Student: The target is an aryl-sulfate sulfotransferase from Alphaproteobacteria, or possibly one domain of it: MAGNGLIKRSVNLFGHATSISLEPVFWRALKRAADEEGLPLNTLVARIDEARTTNLSSAIRVWLFERALGH

The starting design is an antibody Fv: VH: QVQLVESGPEMRKPGESLKISCKTSGYSSDFKFIAWVRQLPGKGLQWMGIISIVLAIARYHPSVQGHVTMSTDSSLTTAYLQWSSLKASDTGIYYCARLIKDRRGYTFLESWGQGTLVTVSS VL: DIQLTQSPDSLAVSLGERATINCKSSQSGYSSDDGKSYLAWYQHKSGQPPKLLFFWTSTRQSGVSDRFSGSGSGTDFTLTIDNLQAEDVALYYCQHRYYYLVNFGQGTKLEIK

Here is the predicted structure of the unmutated complex.
Amino acid sequence: MAGNGLIKRSVNLFGHATSISLEPVFWRALKRAADEEGLPLNTLVARIDEARTTNLSSAIRVWLFERALGH
Amino acid sequence: QVQLVESGPEMRKPGESLKISCKTSGYSSDFKFIAWVRQLPGKGLQWMGIISIVLAIARYHPSVQGHVTMSTDSSLTTAYLQWSSLKASDTGIYYCARLIKDRRGYTFLESWGQGTLVTVSS
Amino acid sequence: DIQLTQSPDSLAVSLGERATINCKSSQSGYSSDDGKSYLAWYQHKSGQPPKLLFFWTSTRQSGVSDRFSGSGSGTDFTLTIDNLQAEDVALYYCQHRYYYLVNFGQGTKLEIK
């Protein structure tokens, strides 16, 4: 069942708190990516935020998709 | 253990719509990537694109961009390939396949469905 | 975008002999892992789905006979089949991956002479 499994977390970006909602699997994938890059999670999110052209949650999902394929 | 079962053969006329399916079982991964590959008569294998069943995000090879749509179901087990308007040149065999995961991510096509024959003729 | 050219387009080889299929890419495509290229080989027999033989140029997929070998580097790659058997009659494809864009070679038809 594709129910509402979103987890909302606040991340400090550029001096202000930003709320992000993602399914648990994507929070884990994002944490794993940060660990592999040797970056704090909020630093990775800030990089995605700086490069995005869509809302942040969508940008994170696309970023995870592309990274999983080796981009 | 991973199985990909595609929908059965289809016969259509040009201009008609069609949706074929690839049902996965035993596929446990964070992204459940499914690729679509076709073989047109007298041609080799042609990559069409890829969808993550979990993310519902698809990317298309330029040769089919705008002509086909990839989608998934809410149970996160089935990938679909569909046309809103078929052409005779779409006649061919359509395979789905899952990407093998390696240390850098998802790479090559390990498990394949049996293929769906699509025939488009007047 | 990386184009792959296989040679020959077809070949006929006697049972028990060696078949050699070449694949040339228009540019280097690689994983940073060990310098190996994201190049794969597939076997496609009539009436069956394609079967992965090798990935990362030379890594043999489980269940593939040791009569098969994959090699190469840079832009030049080779699939070799020793002691050719009747069941090896098939189309063979090389495949390169660059991100989500994947191209197959045009295929090589292998027949028994």

How does it sit on the target?

Tutor: Every structure and outcome here comes from computation, not from an experiment. Numbering is sequential along each chain. HC and LC mark the antibody's heavy and light chains, and unmarked residues are the target's.

The antibody mainly grips the target's C-terminal helix. HC F33, HC S52, HC L55, HC I57 and HC R59 surround F65, while HC F31 and HC Y106 meet A68 and HC I50 meets L69. Salt bridges join HC D30 to R32 and HC R59 to E66, and CDR-L3 covers the helix's end.

Student: In CDR-H1, HC D30 touches V25 besides pairing with R32, and HC F31 lies against L64 and A68. What do HC D30I and HC F31L do?

Tutor: Predicted binding is reduced. The mutant has no reliable pose, but removing the charge that pairs with R32 or shrinking the aromatic side chain could be responsible.

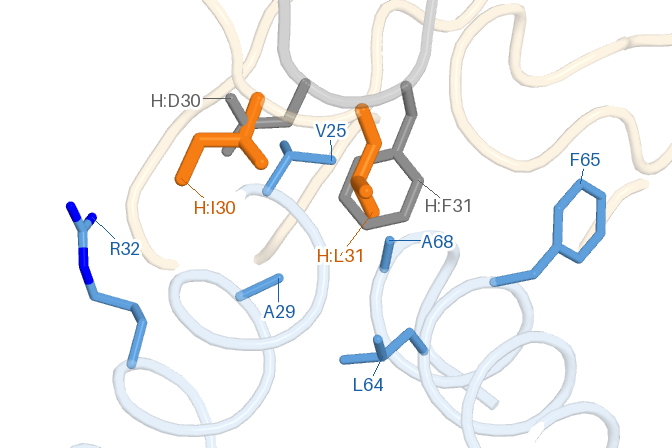
HC D30I and HC F31L near V25, R32, L64 and A68, with old side chains gray, new ones orange and target residues blue. In every panel, a dashed line is a polar contact in that particular model; the text goes by what most predictions agree on, which may be fewer bonds.

Student: HC S52 and HC R59 in CDR-H2 flank F65, and LC R97 hydrogen-bonds to the L69 backbone. What about HC S52D, HC R59K and LC R97S?

Tutor: That mutant ranks far lower than the start, and its placement is uncertain. A carboxylate beside F65 may be costly, though the three effects can't be separated.

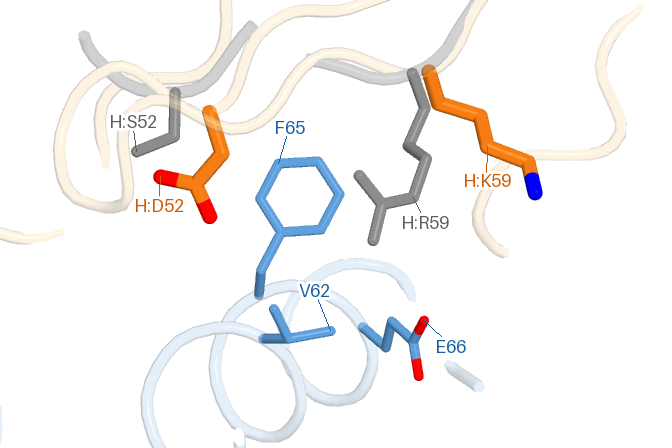
HC S52D and HC R59K, overlaid on the earlier pose, near V62, F65 and E66.

Student: HC R59 pairs with E66, while LC Y99 hydrogen-bonds to it and touches L69 and H71. How do HC R59L and LC Y99E fare?

Tutor: They are predicted to destabilize the complex greatly. No dependable structure emerges, but E66 would plausibly lose both partners and face a repelling charge.

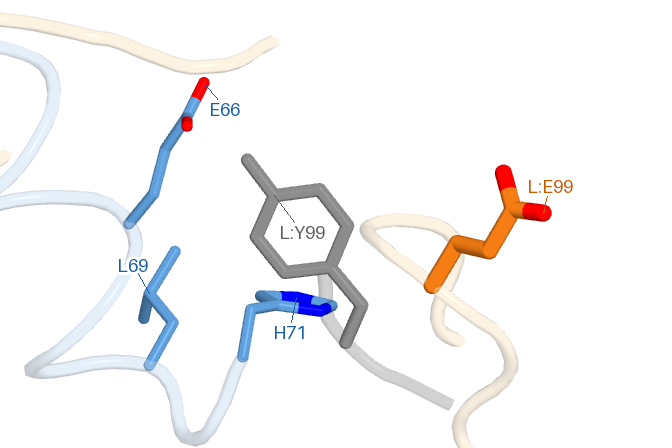
LC Y99E beside target E66, L69 and H71.

Student: HC L55 in CDR-H2 rests on F26, R61 and F65. Suppose HC L55K accompanies HC R59Y and LC Y99W at those E66 partners?

Tutor: Predicted binding falls sharply, with the pose unresolved. Lysine may suit the aromatic patch poorly, and tyrosine cannot replace a salt bridge.

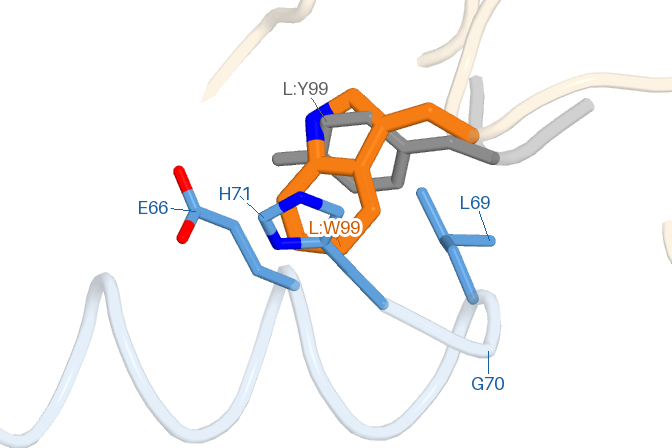
LC Y99W, overlaid on the earlier pose, near E66, L69 and H71.

Student: And HC L55F alone, on that same patch?

Tutor: It is predicted to be neutral, so the start remains the best design so far. The ring keeps F26 and F65 and trades R61 for V25 and L64, while HC V54 shifts from F26 to V25. The exchange seems roughly even.

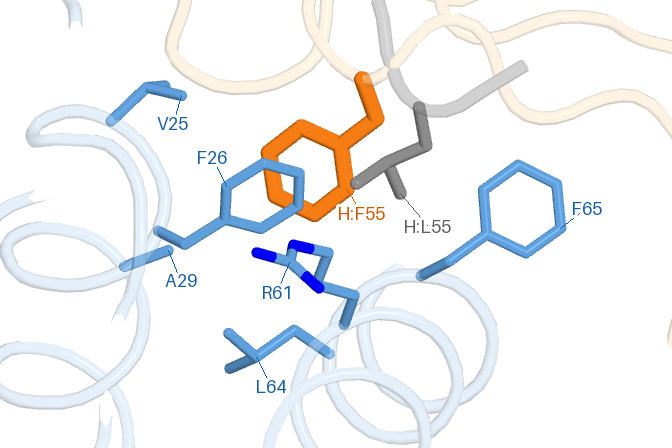
HC L55F among target V25, F26, R61, L64 and F65.

Student: LC Y100 in CDR-L3 only grazes L69. What does LC Y100L do?

Tutor: It ranks higher and is carried forward. Leucine also just brushes L69, so direct contact doesn't explain the gain. The loop may settle differently: LC Y98 gains a hydrogen bond to the G70 backbone as LC R97 loses its bond to L69.

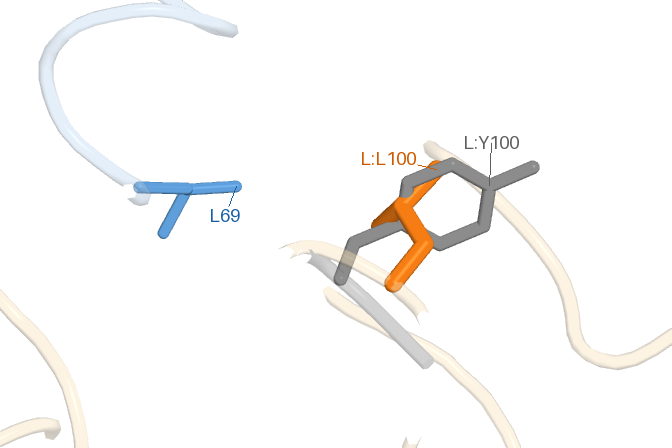
LC Y100L beside target L69.

Student: HC G105 in CDR-H3 hardly reaches A68, LC R97 now skims L69, and LC V102 has no steady contact. What about HC G105Y, LC R97K and LC V102W?

Tutor: Predicted binding is improved, and all three are kept. HC Y105 lies against R67 and G70, LC K97 hydrogen-bonds to the L69 backbone, and LC W102 covers L69. Enclosing the helix's end probably outweighs LC Y99 losing E66. Nearby, HC R104 gains E36 but approaches the like-charged R67, and HC K101 nears R32.

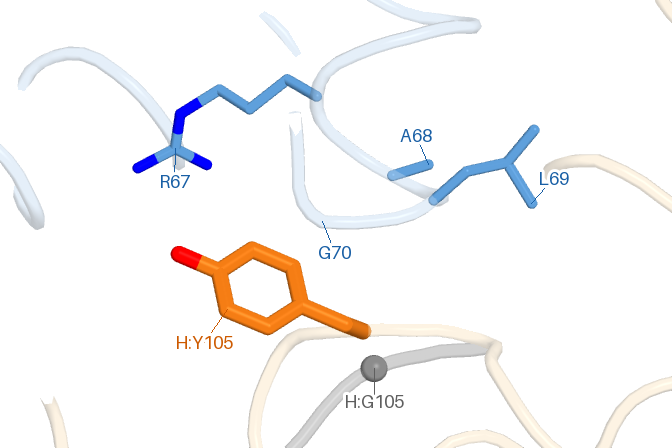
HC G105Y near target R67, A68, L69 and G70.

Student: HC S52 sits against F65. How does HC S52I compare with this new best design so far?

Tutor: It is predicted to be strongly deleterious, leaving no trustworthy pose. The space beside F65 may be too tight for a branched side chain, which would also fit the earlier aspartate mutant.

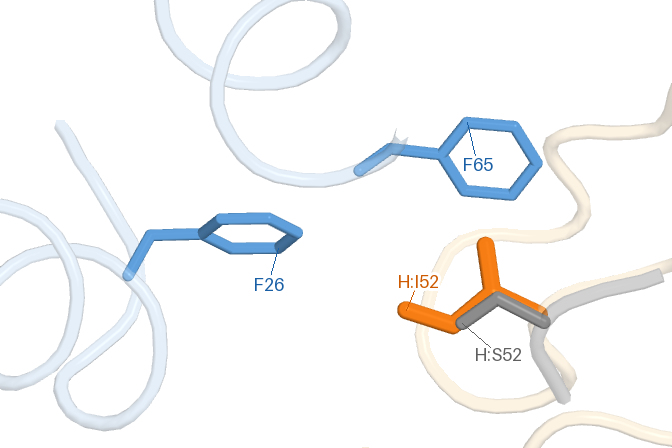
HC S52I near target F26 and F65.

Student: What about HC L55N, where leucine touches F26, R61 and F65?

Tutor: The mutant ranks far lower and can't be placed reliably. Since phenylalanine is tolerated, this patch probably needs a hydrophobic partner, which a polar amide doesn't supply.

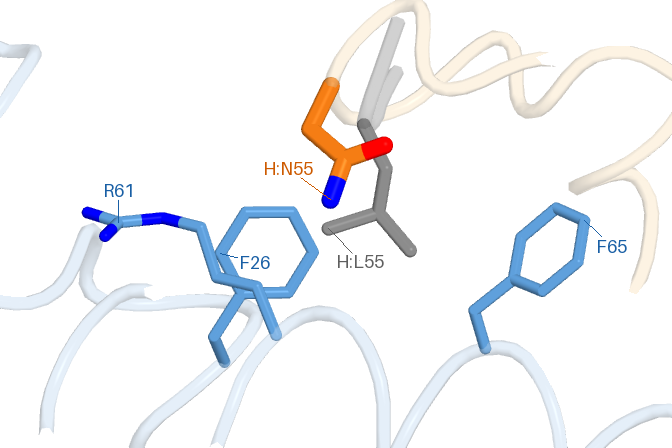
HC L55N, overlaid on the earlier pose, near F26, R61 and F65.

Student: LC Y99 now touches only H71. Does LC Y99D matter?

Tutor: Predicted binding is essentially unchanged, and tyrosine stays. Aspartate keeps the H71 contact and adds a hydrogen bond to it, perhaps compensating for the missing ring.

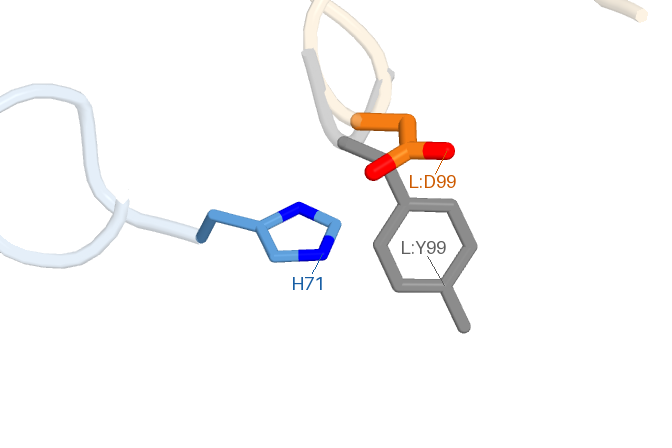
LC Y99D beside target H71.

Student: HC L55 meets the aromatic patch, HC Y106 bonds backbone to backbone with A68, and LC K97 bonds to L69. What of HC L55F, HC Y106I and LC K97E?

Tutor: Together they are predicted to destabilize the complex severely, with no clear pose. HC L55F alone is neutral in the starting design, so suspicion falls on the others. Glutamate, for instance, cannot donate lysine's hydrogen bond.

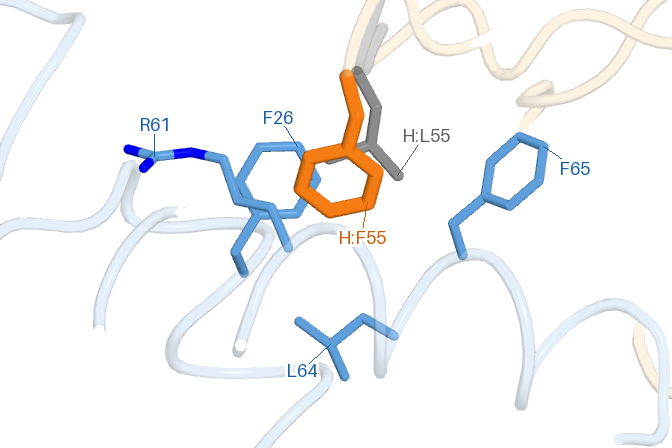
HC L55F, overlaid on the earlier pose, near F26, R61, L64 and F65.

Student: HC R59 touches F65 and pairs with E66. What does HC R59L do by itself?

Tutor: Predicted binding is greatly reduced. Leucine still touches F65, but the salt bridge disappears, along with some contacts elsewhere. Pairing with E66 appears to be arginine's main contribution.

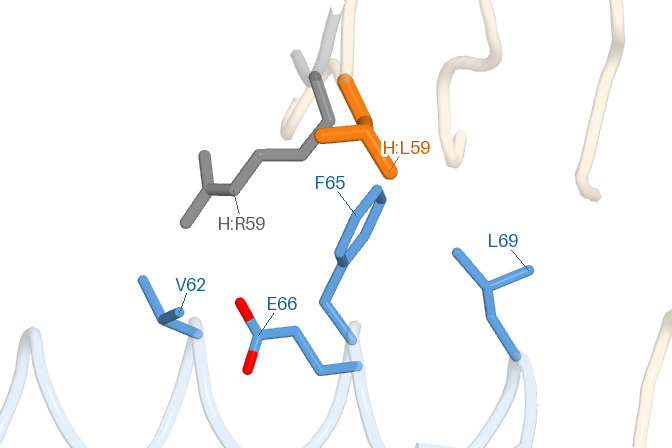
HC R59L near target V62, F65, E66 and L69.

Student: HC Y105 rests on R67 and G70. What happens on reverting it with HC Y105G?

Tutor: The reversion ranks lower. Glycine scarcely reaches A68, and HC R104 loses E36. This suggests the tyrosine itself contributes to the earlier three-substitution gain.

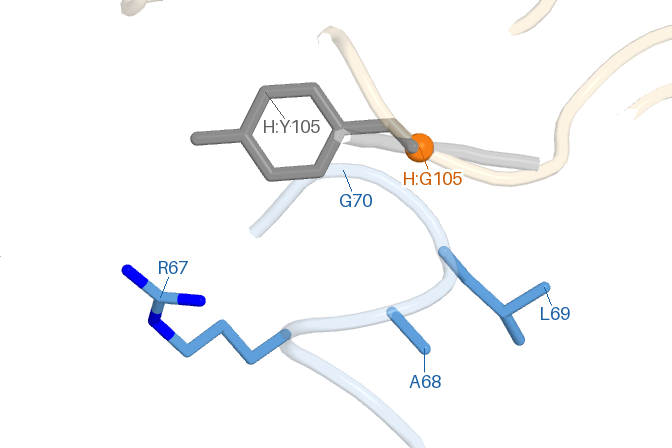
HC Y105G near target R67, A68 and G70.

Student: And HC Y105A, HC Y106W and LC K97V, where the current residues hold the stretch from R67 to G70?

Tutor: That combination is predicted to be highly deleterious, and its contacts are uncertain. Alanine probably gives up the ring's packing, valine's side chain can't hydrogen-bond, and tryptophan might crowd A68.

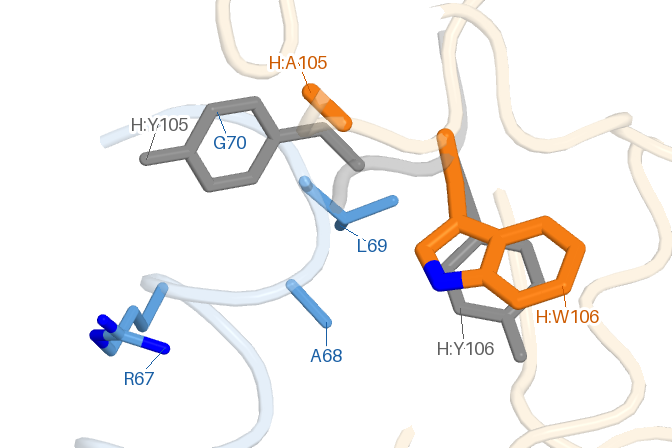
HC Y105A and HC Y106W near target R67, A68, L69 and G70.

Student: HC R104 touches E36 and lies close to R67. How about HC R104K?

Tutor: It ranks about the same, so arginine stays. Lysine loses E36 and still puts a positive charge near R67, suggesting the E36 contact matters little.

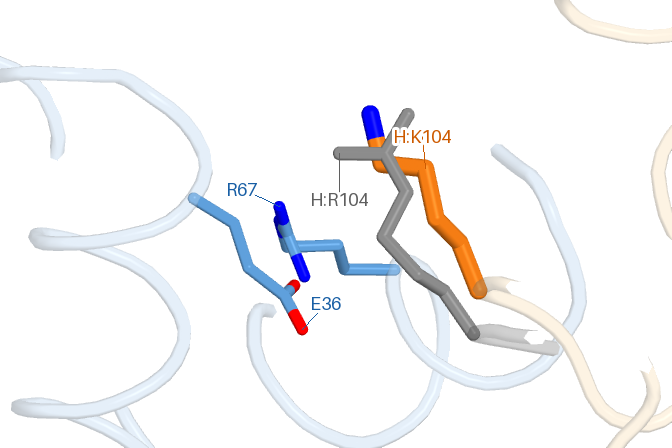
HC R104K near target E36 and R67.

Student: HC F33 in CDR-H1 covers F65, A68 and L69. What if HC F33Y comes with HC R59K at the E66 salt bridge?

Tutor: Predicted binding is reduced. Tyrosine keeps those contacts and adds a hydrogen bond to the F65 backbone, while lysine touches F65 but misses E66. Positive charge alone may not replace arginine's reach, though neither substitution is isolated.

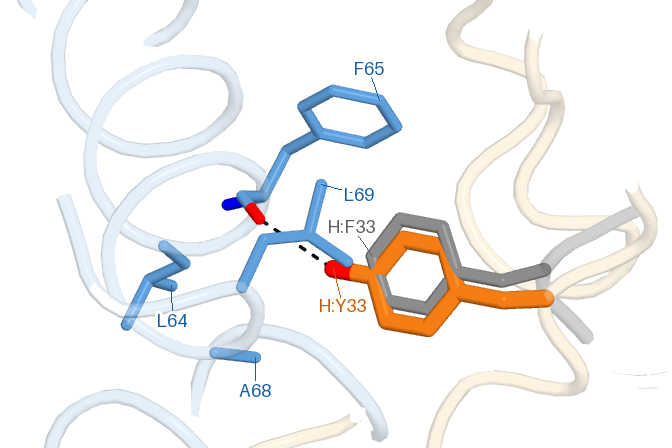
HC F33Y near target L64, F65, A68 and L69.

Student: With HC L55 on F26, R61 and F65, and LC Y99 on H71, what do HC L55F and LC Y99Q give?

Tutor: The pair is predicted to be beneficial and is kept. Phenylalanine contacts F26, L64 and F65, glutamine retains H71, HC F31 loses L64, and HC K101 no longer sits near R32. Aromatic packing or eased repulsion may help, but neither substitution can take sole credit.

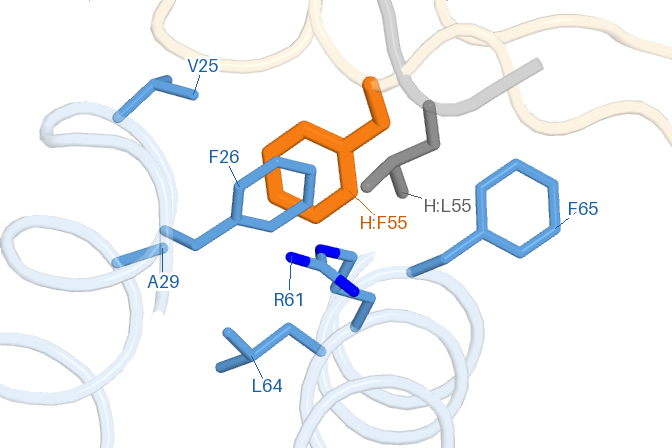
HC L55F among target F26, R61, L64 and F65.

Student: Which design is best overall?

Tutor: That one, which ranks far higher than the start and has a confidently predicted interface. It carries HC L55F, HC G105Y, LC R97K, LC Y99Q, LC Y100L and LC V102W: VH: QVQLVESGPEMRKPGESLKISCKTSGYSSDFKFIAWVRQLPGKGLQWMGIISIVFAIARYHPSVQGHVTMSTDSSLTTAYLQWSSLKASDTGIYYCARLIKDRRYYTFLESWGQGTLVTVSS VL: DIQLTQSPDSLAVSLGERATINCKSSQSGYSSDDGKSYLAWYQHKSGQPPKLLFFWTSTRQSGVSDRFSGSGSGTDFTLTIDNLQAEDVALYYCQHKYQLLWNFGQGTKLEIK

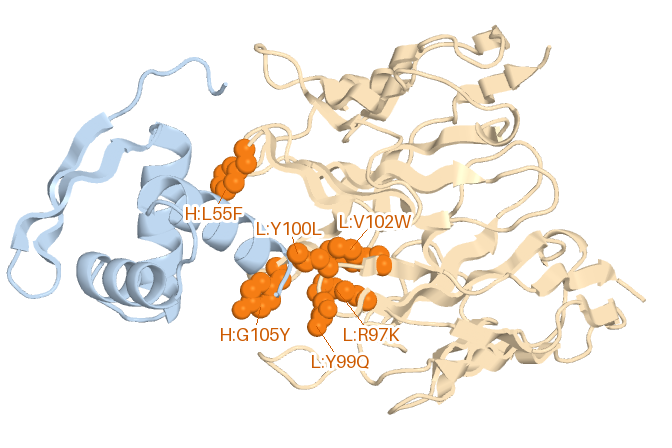
The whole final complex, with the target pale blue, the binder pale orange and side chains that differ from the start as orange spheres.

Student: So what does this target want from a binder?

Tutor: The predictions favor hydrophobic cover over F26, F65, A68 and L69, supplied by HC F31, HC F33, HC I50, HC I57 and leucine or phenylalanine at HC 55. They favor a small residue at HC 52 and arginine at HC 59 to pair with E66.

At the helix's end, they favor tyrosine at HC 105 and leucine at LC 100, which in the final design touches E66, L69 and H71. LC W102 and hydrogen bonds to the target backbone from HC Y106 and LC K97 accompany these, though their separate value is untested. LC 99 and HC 104 tolerate some change. The things to avoid are bulk at HC 52, polar side chains at HC 55, stripping the ring from HC 105, and breaking the salt bridge to E66.